The target is the toxin RelG.

Target sequence: MKYEVDYPEKIFKRDFRPLSPEIRKKIKKLIEDEIAFNPFKVGKPLSGNLKGYRSFRTKDCRIVYRINIAEHKIIPASVGYRKDVYDKIPLDLL

Starting nanobody, numbered sequentially along the chain: DVQLQASGGGSVQAGGSLRLSCVASQNLDDDWLLGWYRQVPGSQRERVALIFGDFTFYAGSVEGRFTISRDNAKNSIYLQMNNLKPEDSAVYYCRANDEGDYWGQGTQVTVSS

Computed backbone of the complex, before any changes:
């Protein structure tokens, strides 16, 4: 059953605003059409300071998210161009 | 300083439709985070819909029934509400956010069974 997507307000100005319109549409589609349907399967678990989060990657971009099982939601925590992902994962995700 | 004027609320029977409008005092481009929120007395204000560029988001309770849109030529944000239900009754507020955070005064929507 599809998870509801709960976009934190900060992600729009911090992460989406710098992206091209094409990449924004691609990321939305990946979140809503891929991650939301199989959030435990499609993303790779992260460790260290990002334990509890998962990362979904394509050639162009990366999406960091977490899963709220009790509310049946996924929460995108960070999005961006793939080239920026490792060095720019924000520590203040929400 | 941006001022937002919300309108279009009213009373309708369940299953009916309304279109909310929100006019801004200045031009709102694709960099603004625009949205509609609603509040019933005694509850927290809840996010109904957001628009950011071409990018739209909806609360699960309204998805498929409500459509957010904007008209940059008219400095306006809209919420088309179809198949209205009594639980949609609330005061609806538009919001525009960029460097500042601006809210409309609200417009009442009442859906009777």
């Amino acid at each position: 059953m599809k998870y509801e997507v709960d976009y934190p307000e900060k992600i729009f100005k911090r992460d989406f605003r710098p992206l091209s319109p094409e990449i924004r549409k691609k990321i939305k589609k990946l979140i809503e059409d891929e991650i939301a349907f199989n959030p435990f399967k499609v993303g790779k678990p992260l460790s260290g300071n990002l334990k509890g989060y998962r990362s979904f990657r394509t050639k162009d971009c990366r999406i960091v998210y977490r899963i709220n099982i009790a509310e049946h939601k996924i929460i995108p925590a960070s999005v961006g161009y793939r080239k920026d992902v490792y060095d720019k994962i924000p520590l203040d995700l929400l | 300083d941006v001022q937002l004027q919300a309108s279009g609320g009213g009373s309708v029977q369940a299953g009916g439709s309304l279109r909310l409008s929100c006019v801004a005092s200045q031009n709102l481009d694709d960099d603004w985070l625009l949205g509609w929120y609603r509040q019933v007395p005694g509850s927290q204000r809840e996010r109904v819909a957001l628009i950011f560029g071409d990018f739209t988001f909806y609360a699960g309770s309204v998805e498929g029934r409500f459509t957010i849109s904007r008209d940059n030529a008219k400095n306006s944000i809209y919420l088309q509400m179809n198949n209205l239900k009594p639980e949609d009754s609330a005061v609806y507020y538009c919001r525009a956010n960029d460097e500042g955070d601006y809210w409309g005064q609200g417009t009442q929507v009442t859906v009777s069974s």

All structures and binding changes described here are a computational model's predictions, not experimental observations.

## Step 1: F57V

F57V, in the binder's CDR2, is predicted to bind much more tightly and becomes the parent sequence. Phe57 lies against the target's Tyr7, Phe12 and Lys28, while the smaller valine keeps only Tyr7 and Phe12. The binder's nearby Phe55 also trades target Arg24 for Tyr7. A compact hydrophobic residue may let the loop settle more closely against these aromatic rings.

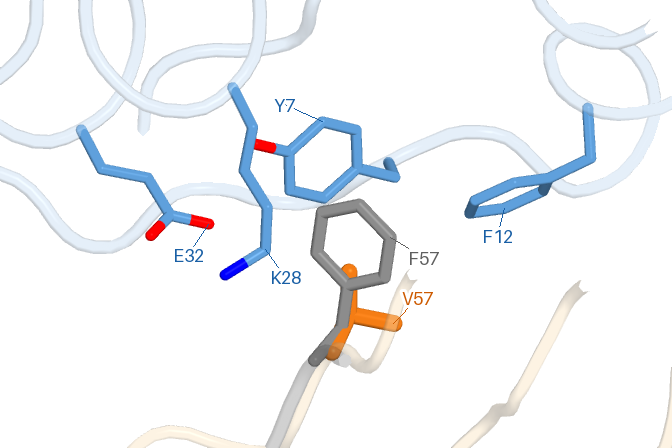
F57V with the old side chain in gray, the new one in orange, and target Tyr7, Phe12, Lys28 and Glu32 in blue. These views use one predicted model apiece and draw its polar contacts as dashes; the text goes by what most predictions agree on, which may be fewer bonds.

## Step 2: F55D

The CDR2 mutation F55D ranks far worse and is dropped. In the parent, Phe55 nestles among the target's Tyr7, Phe12, Phe16 and Lys28. With aspartate, the model cannot place the binder reliably. A short, charged side chain is probably a poor substitute for a ring in such aromatic surroundings.

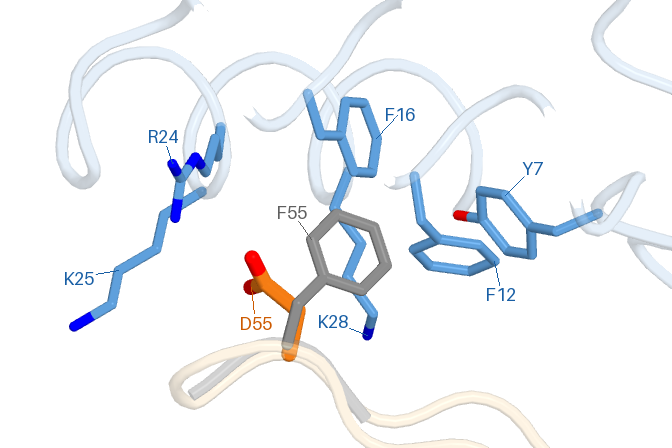
F55D with target Tyr7, Phe12, Phe16 and Lys28.

## Step 3: F52I

F52I, also in CDR2, gives a large predicted loss. Phe52 spans the target's helical residues Phe12, Phe16 and Arg17, whereas isoleucine reaches only Arg17. A new salt bridge between binder Asp54 and target Lys25 does not compensate. Hydrophobicity alone seems insufficient without the ring's reach, and Phe52 stays.

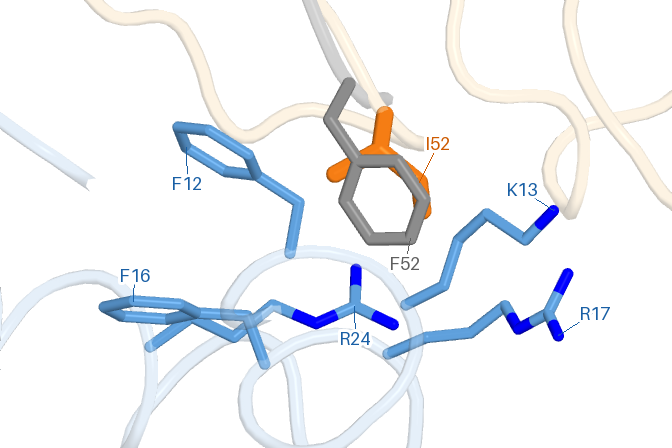
F52I with target Phe12, Phe16 and Arg17.

## Step 4: F55G

F55G is strongly disfavored by the calculation and is set aside. Glycine removes the side chain that meets target Tyr7, Phe12, Phe16 and Lys28, and the binding geometry becomes uncertain. Since glycine carries no charge, the missing ring is the simplest explanation for both this result and that of F55D.

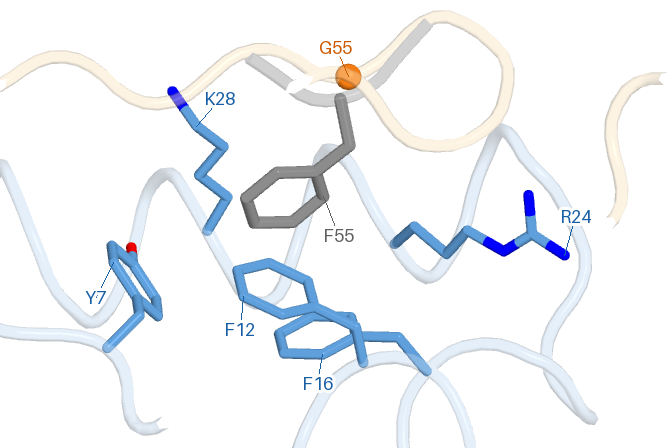
F55G with target Tyr7, Phe12, Phe16 and Lys28.

## Step 5: F52V

F52V underperforms by a wide margin in silico, leaving the parent unchanged. Replacing the ring that touches target Phe12, Phe16 and Arg17 yields no dependable model of the complex. Valine is shorter still than isoleucine, so both results suggest that a branched aliphatic residue cannot cover this surface.

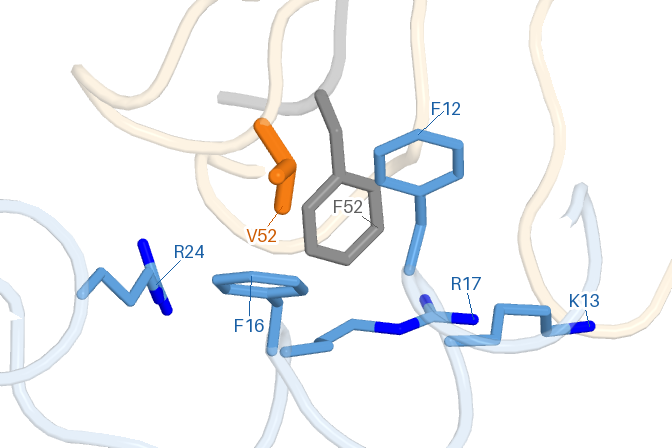
F52V with target Phe12, Phe16 and Arg17.

## Step 6: L33K

In CDR1, L33K is predicted to bind more weakly and is not kept. Leu33 rests against target Glu9 and Phe12. Lysine still touches Phe12 and adds a salt bridge and a hydrogen bond with Glu9, the latter to its backbone. Binder Arg47 pairs with Glu9 too. The contacts look better, but stripping water from a charge beside Phe12 may cost more than the pairing returns.

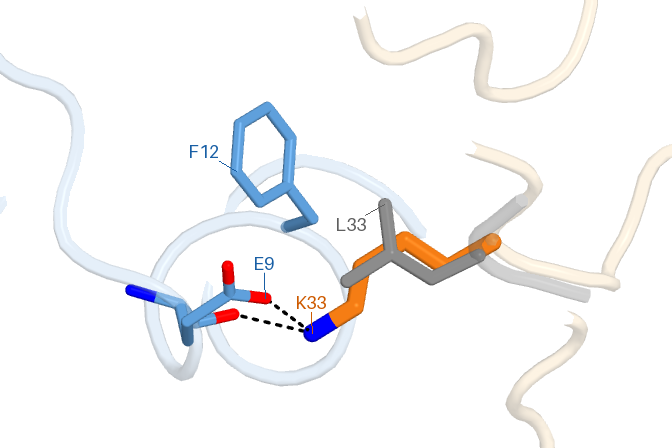
L33K with target Glu9 and Phe12.

## Step 7: D31L

The CDR1 mutation D31L ranks better and joins F57V in the parent sequence. Aspartate and leucine both lie along target Arg17 and hydrogen-bond to it through their backbone, and binder Phe52 now also reaches target Arg24. Asp31 has no salt bridge to lose. Leucine plausibly offers a better nonpolar surface for the arginine's long side chain.

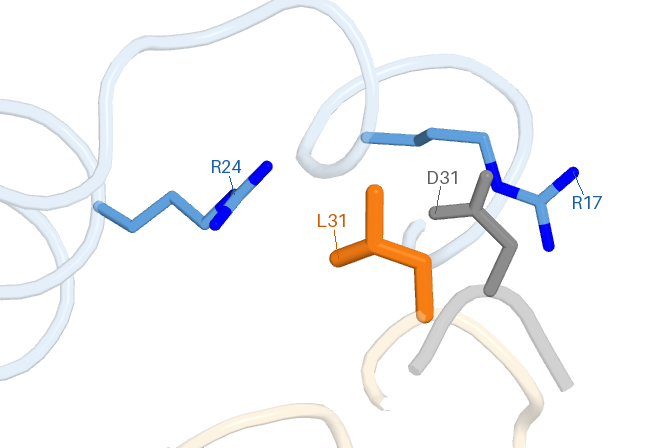
D31L with target Arg17 and Arg24.

## Step 8: F55D

Made on the updated parent, F55D again produces a large predicted loss and is discarded. Phe55's contacts with target Tyr7, Phe12, Phe16 and Lys28 give way to a complex the model cannot position with confidence. Leu31 evidently does not relieve the dependence on this ring.

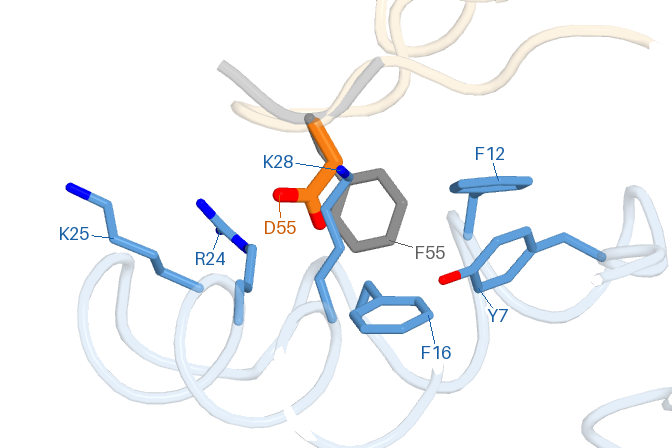
F55D laid onto the earlier design's pose, with target Tyr7, Phe12, Phe16 and Lys28.

## Step 9: D98Y

D98Y, in CDR3, is favored by the calculation and enters the parent sequence alongside F57V and D31L. Asp98 forms a salt bridge with target Arg17 and a backbone hydrogen bond to Lys13. Tyrosine instead leans against Arg17 and bonds to it through the backbone. A ring can cover an arginine's flat, charged end, which may be worth more than an exposed ion pair.

The wider interface shifts as well, so the gain may not be purely local. Binder Leu33 picks up target Lys13, and binder Leu50 moves from Phe12 to Glu9. Hydrogen bonds to target Tyr7 and Glu4 disappear, and binder Glu63 comes near the similarly charged Glu4.

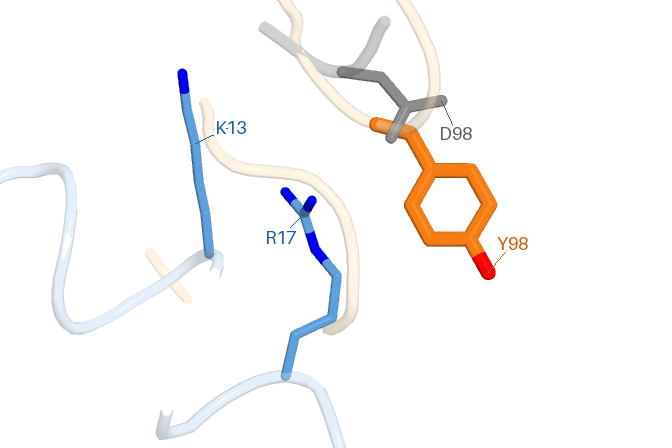
D98Y with target Lys13 and Arg17.

## Step 10: L33I

L33I ranks about level with the parent, which keeps its leucine. Both isomers touch target Glu9, Phe12 and Lys13. Elsewhere, Glu9 exchanges a hydrogen bond from binder Tyr37 for a salt bridge with binder Arg47, and binder Leu50 regains target Phe12. Taken with L33K, this suggests that nonpolar character matters more here than exact branching.

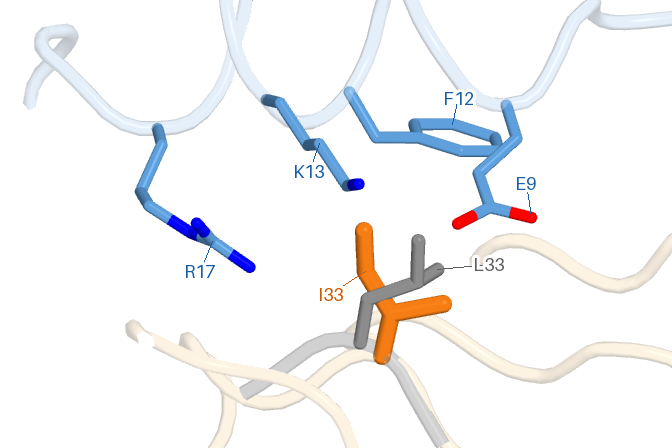
L33I with target Glu9, Phe12 and Lys13.

## Step 11: V57R

V57R is predicted to bind far more weakly and is rejected. Val57 sits against target Tyr7 and Phe12. Arginine keeps Tyr7, hydrogen-bonds to its backbone and forms a salt bridge with target Asp6, but leaves Phe12. Binder Leu33 loses Phe12 as well. The long side chain appears to gain polar contacts with the target's loop at the expense of the hydrophobic center.

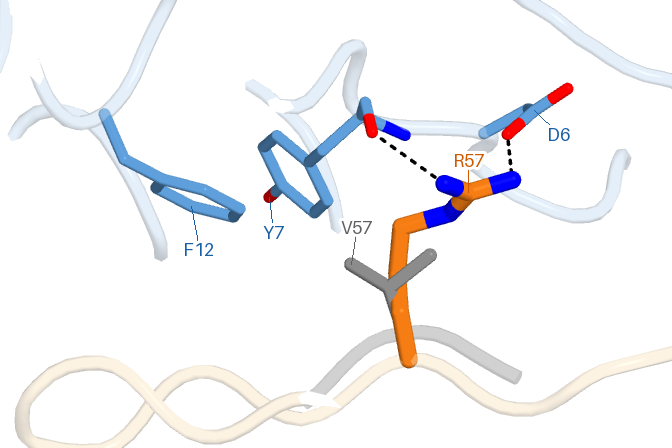
V57R with target Asp6, Tyr7 and Phe12.

## Step 12: V57F

The reversion V57F ranks far worse, so valine is carried forward. In this background the ring touches only target Asp6, giving up valine's contacts with Tyr7 and Phe12. Phenylalanine is nonpolar and arginine charged, yet both fare poorly, which points to size as their shared problem.

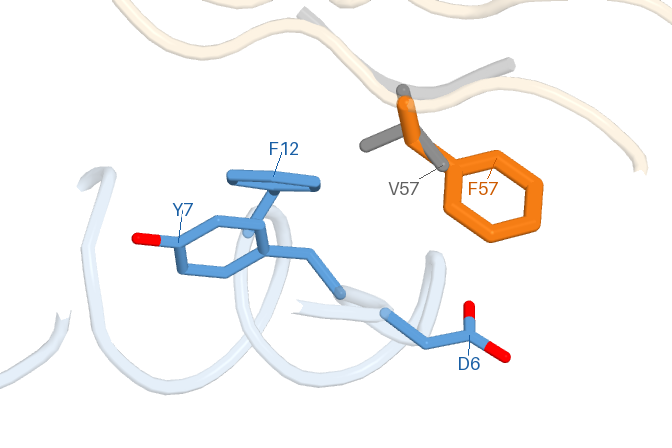
V57F with target Asp6, Tyr7 and Phe12.

## Step 13: N97R

The CDR3 mutation N97R underperforms in silico and is not adopted. Asn97 hydrogen-bonds to target Arg17 through both backbone and side chain. Arginine abandons those bonds for a salt bridge with target Glu9, and binder Val57 loses target Phe12. Although binder Arg47 gains contacts with target Asp6, Tyr7 and Glu9, these apparently cannot replace the hold on Arg17.

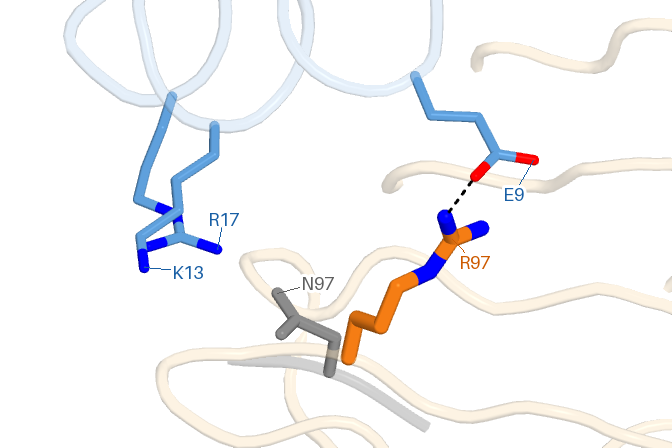
N97R with target Glu9, Lys13 and Arg17.

## Step 14: L31S

L31S brings a large predicted loss, and Leu31 remains. Serine preserves the backbone hydrogen bond to target Arg17 but no longer lies along that residue. Binder Leu33 and Leu50 also lose target Lys13 and Glu9, respectively. Aspartate, leucine and serine all make the backbone bond, so leucine's advantage probably comes from its larger nonpolar side chain.

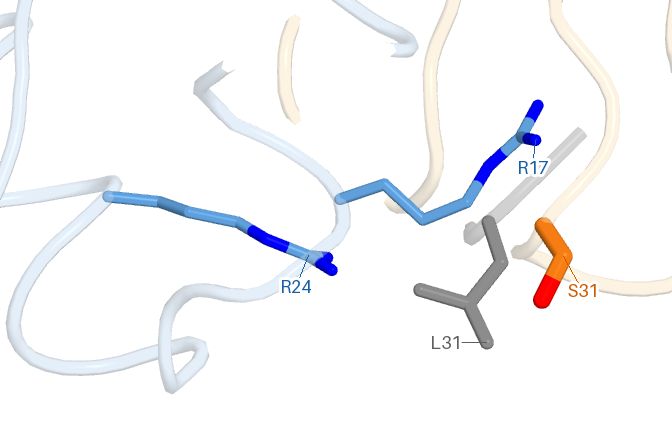
L31S with target Arg17 and Arg24.

## Step 15: L50R

L50R, in CDR2, is disfavored by the calculation and is left out. Leu50 touches target Glu9, but arginine forms no salt bridge there and instead hydrogen-bonds to the backbone of target Tyr7. New polar contacts appear elsewhere and some like-charge pairs separate, while binder Leu33 loses target Lys13. These changes do not clearly explain the result, though a charge may fit poorly beside the hydrophobic center.

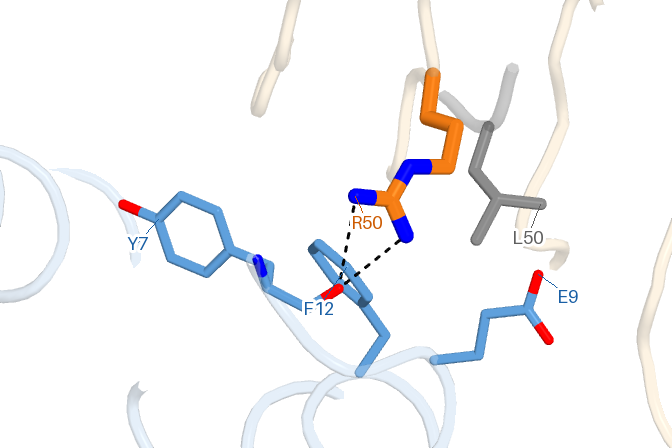
L50R with target Tyr7, Glu9 and Phe12.

## Step 16: N97Q

N97Q is predicted to bind more weakly, so the parent is retained. Glutamine keeps the backbone hydrogen bond to target Arg17, but its amide, one carbon farther out, bonds to target Glu9 instead. Binder Tyr37 loses its own bond to Glu9, while binder Arg47 gains a salt bridge there. Asparagine's shorter reach seems better matched to Arg17.

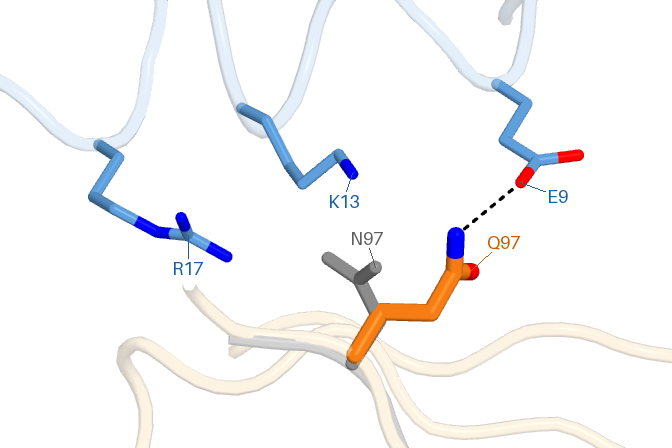
N97Q with target Glu9, Lys13 and Arg17.

## Step 17: D54Q

The CDR2 mutation D54Q ranks far worse and is dropped. Asp54 lies against target Lys28, and with glutamine the model finds no trustworthy arrangement of the complex. That modest contact hardly explains so large an effect. The negative charge may suit this basic part of the target, or aspartate may help shape the turn that presents binder Phe55.

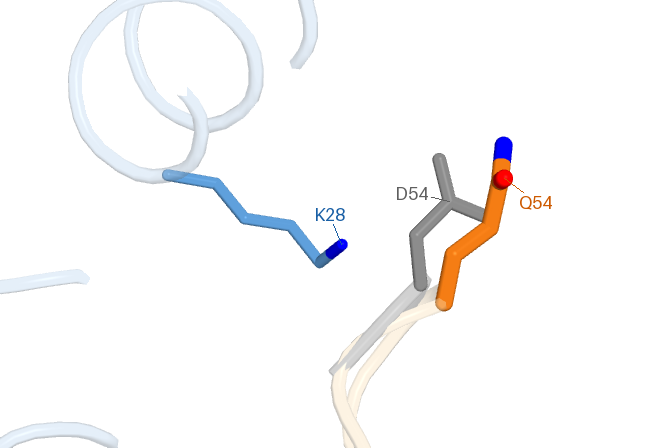
D54Q laid onto the earlier design's pose, with target Lys28.

## Step 18: N97W

N97W is strongly disfavored by the calculation, and Asn97 stays. Tryptophan gives up the hydrogen bonds to target Arg17 and rests against target Glu9 and Lys10. As with N97R, binder Val57 loses target Phe12. Each larger replacement at position 97 turns toward Glu9 and forfeits the side-chain bond to Arg17, which suggests a need for a short polar residue.

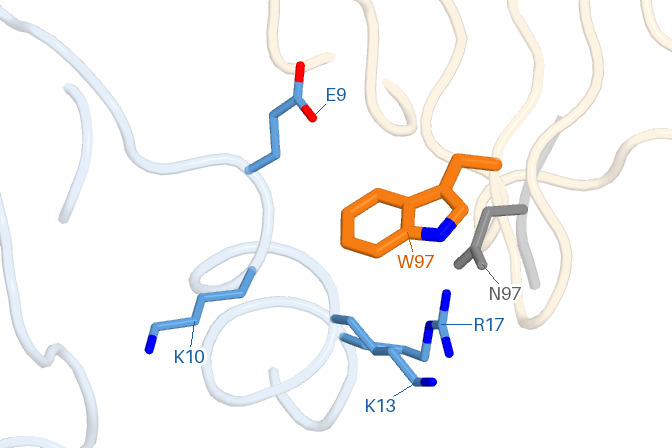
N97W with target Glu9, Lys10, Lys13 and Arg17.

## What the predictions favor against RelG

The best design overall carries F57V, D31L and D98Y. It is predicted to bind much more tightly than the starting nanobody, and its interface is modelled with confidence.

Final sequence: DVQLQASGGGSVQAGGSLRLSCVASQNLDDLWLLGWYRQVPGSQRERVALIFGDFTVYAGSVEGRFTISRDNAKNSIYLQMNNLKPEDSAVYYCRANYEGDYWGQGTQVTVSS

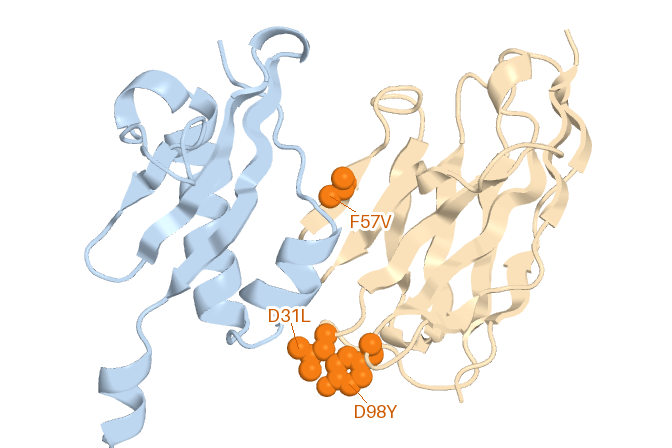
The final complex, with the target in pale blue, the binder in pale orange, and side chains that differ from the start as orange spheres.

The predictions favor a binder that covers the target's aromatic patch of Tyr7, Phe12 and Phe16. That calls for phenylalanine rings at binder positions 52 and 55, a compact valine at 57, and leucine or isoleucine at 33. Leu50 and Asp54 are best retained, though each rests on a single comparison.

The other anchor is target Arg17. The calculation prefers to surround it with a nonpolar leucine at binder position 31, a tyrosine at 98 and a short, hydrogen-bonding asparagine at 97. In the final model, binder Tyr37 and Arg95 also make polar contacts with target Glu9, but neither position is tested by mutation.

The changes to avoid are removing the rings at 52 or 55, enlarging 57 or 97, and replacing Leu31 with a small polar residue. Positive charges at 33, 50, 57 or 97 are also disfavored, even when they form new salt bridges or hydrogen bonds. On this surface, the predictions generally reward well-fitted side chains over added ion pairs.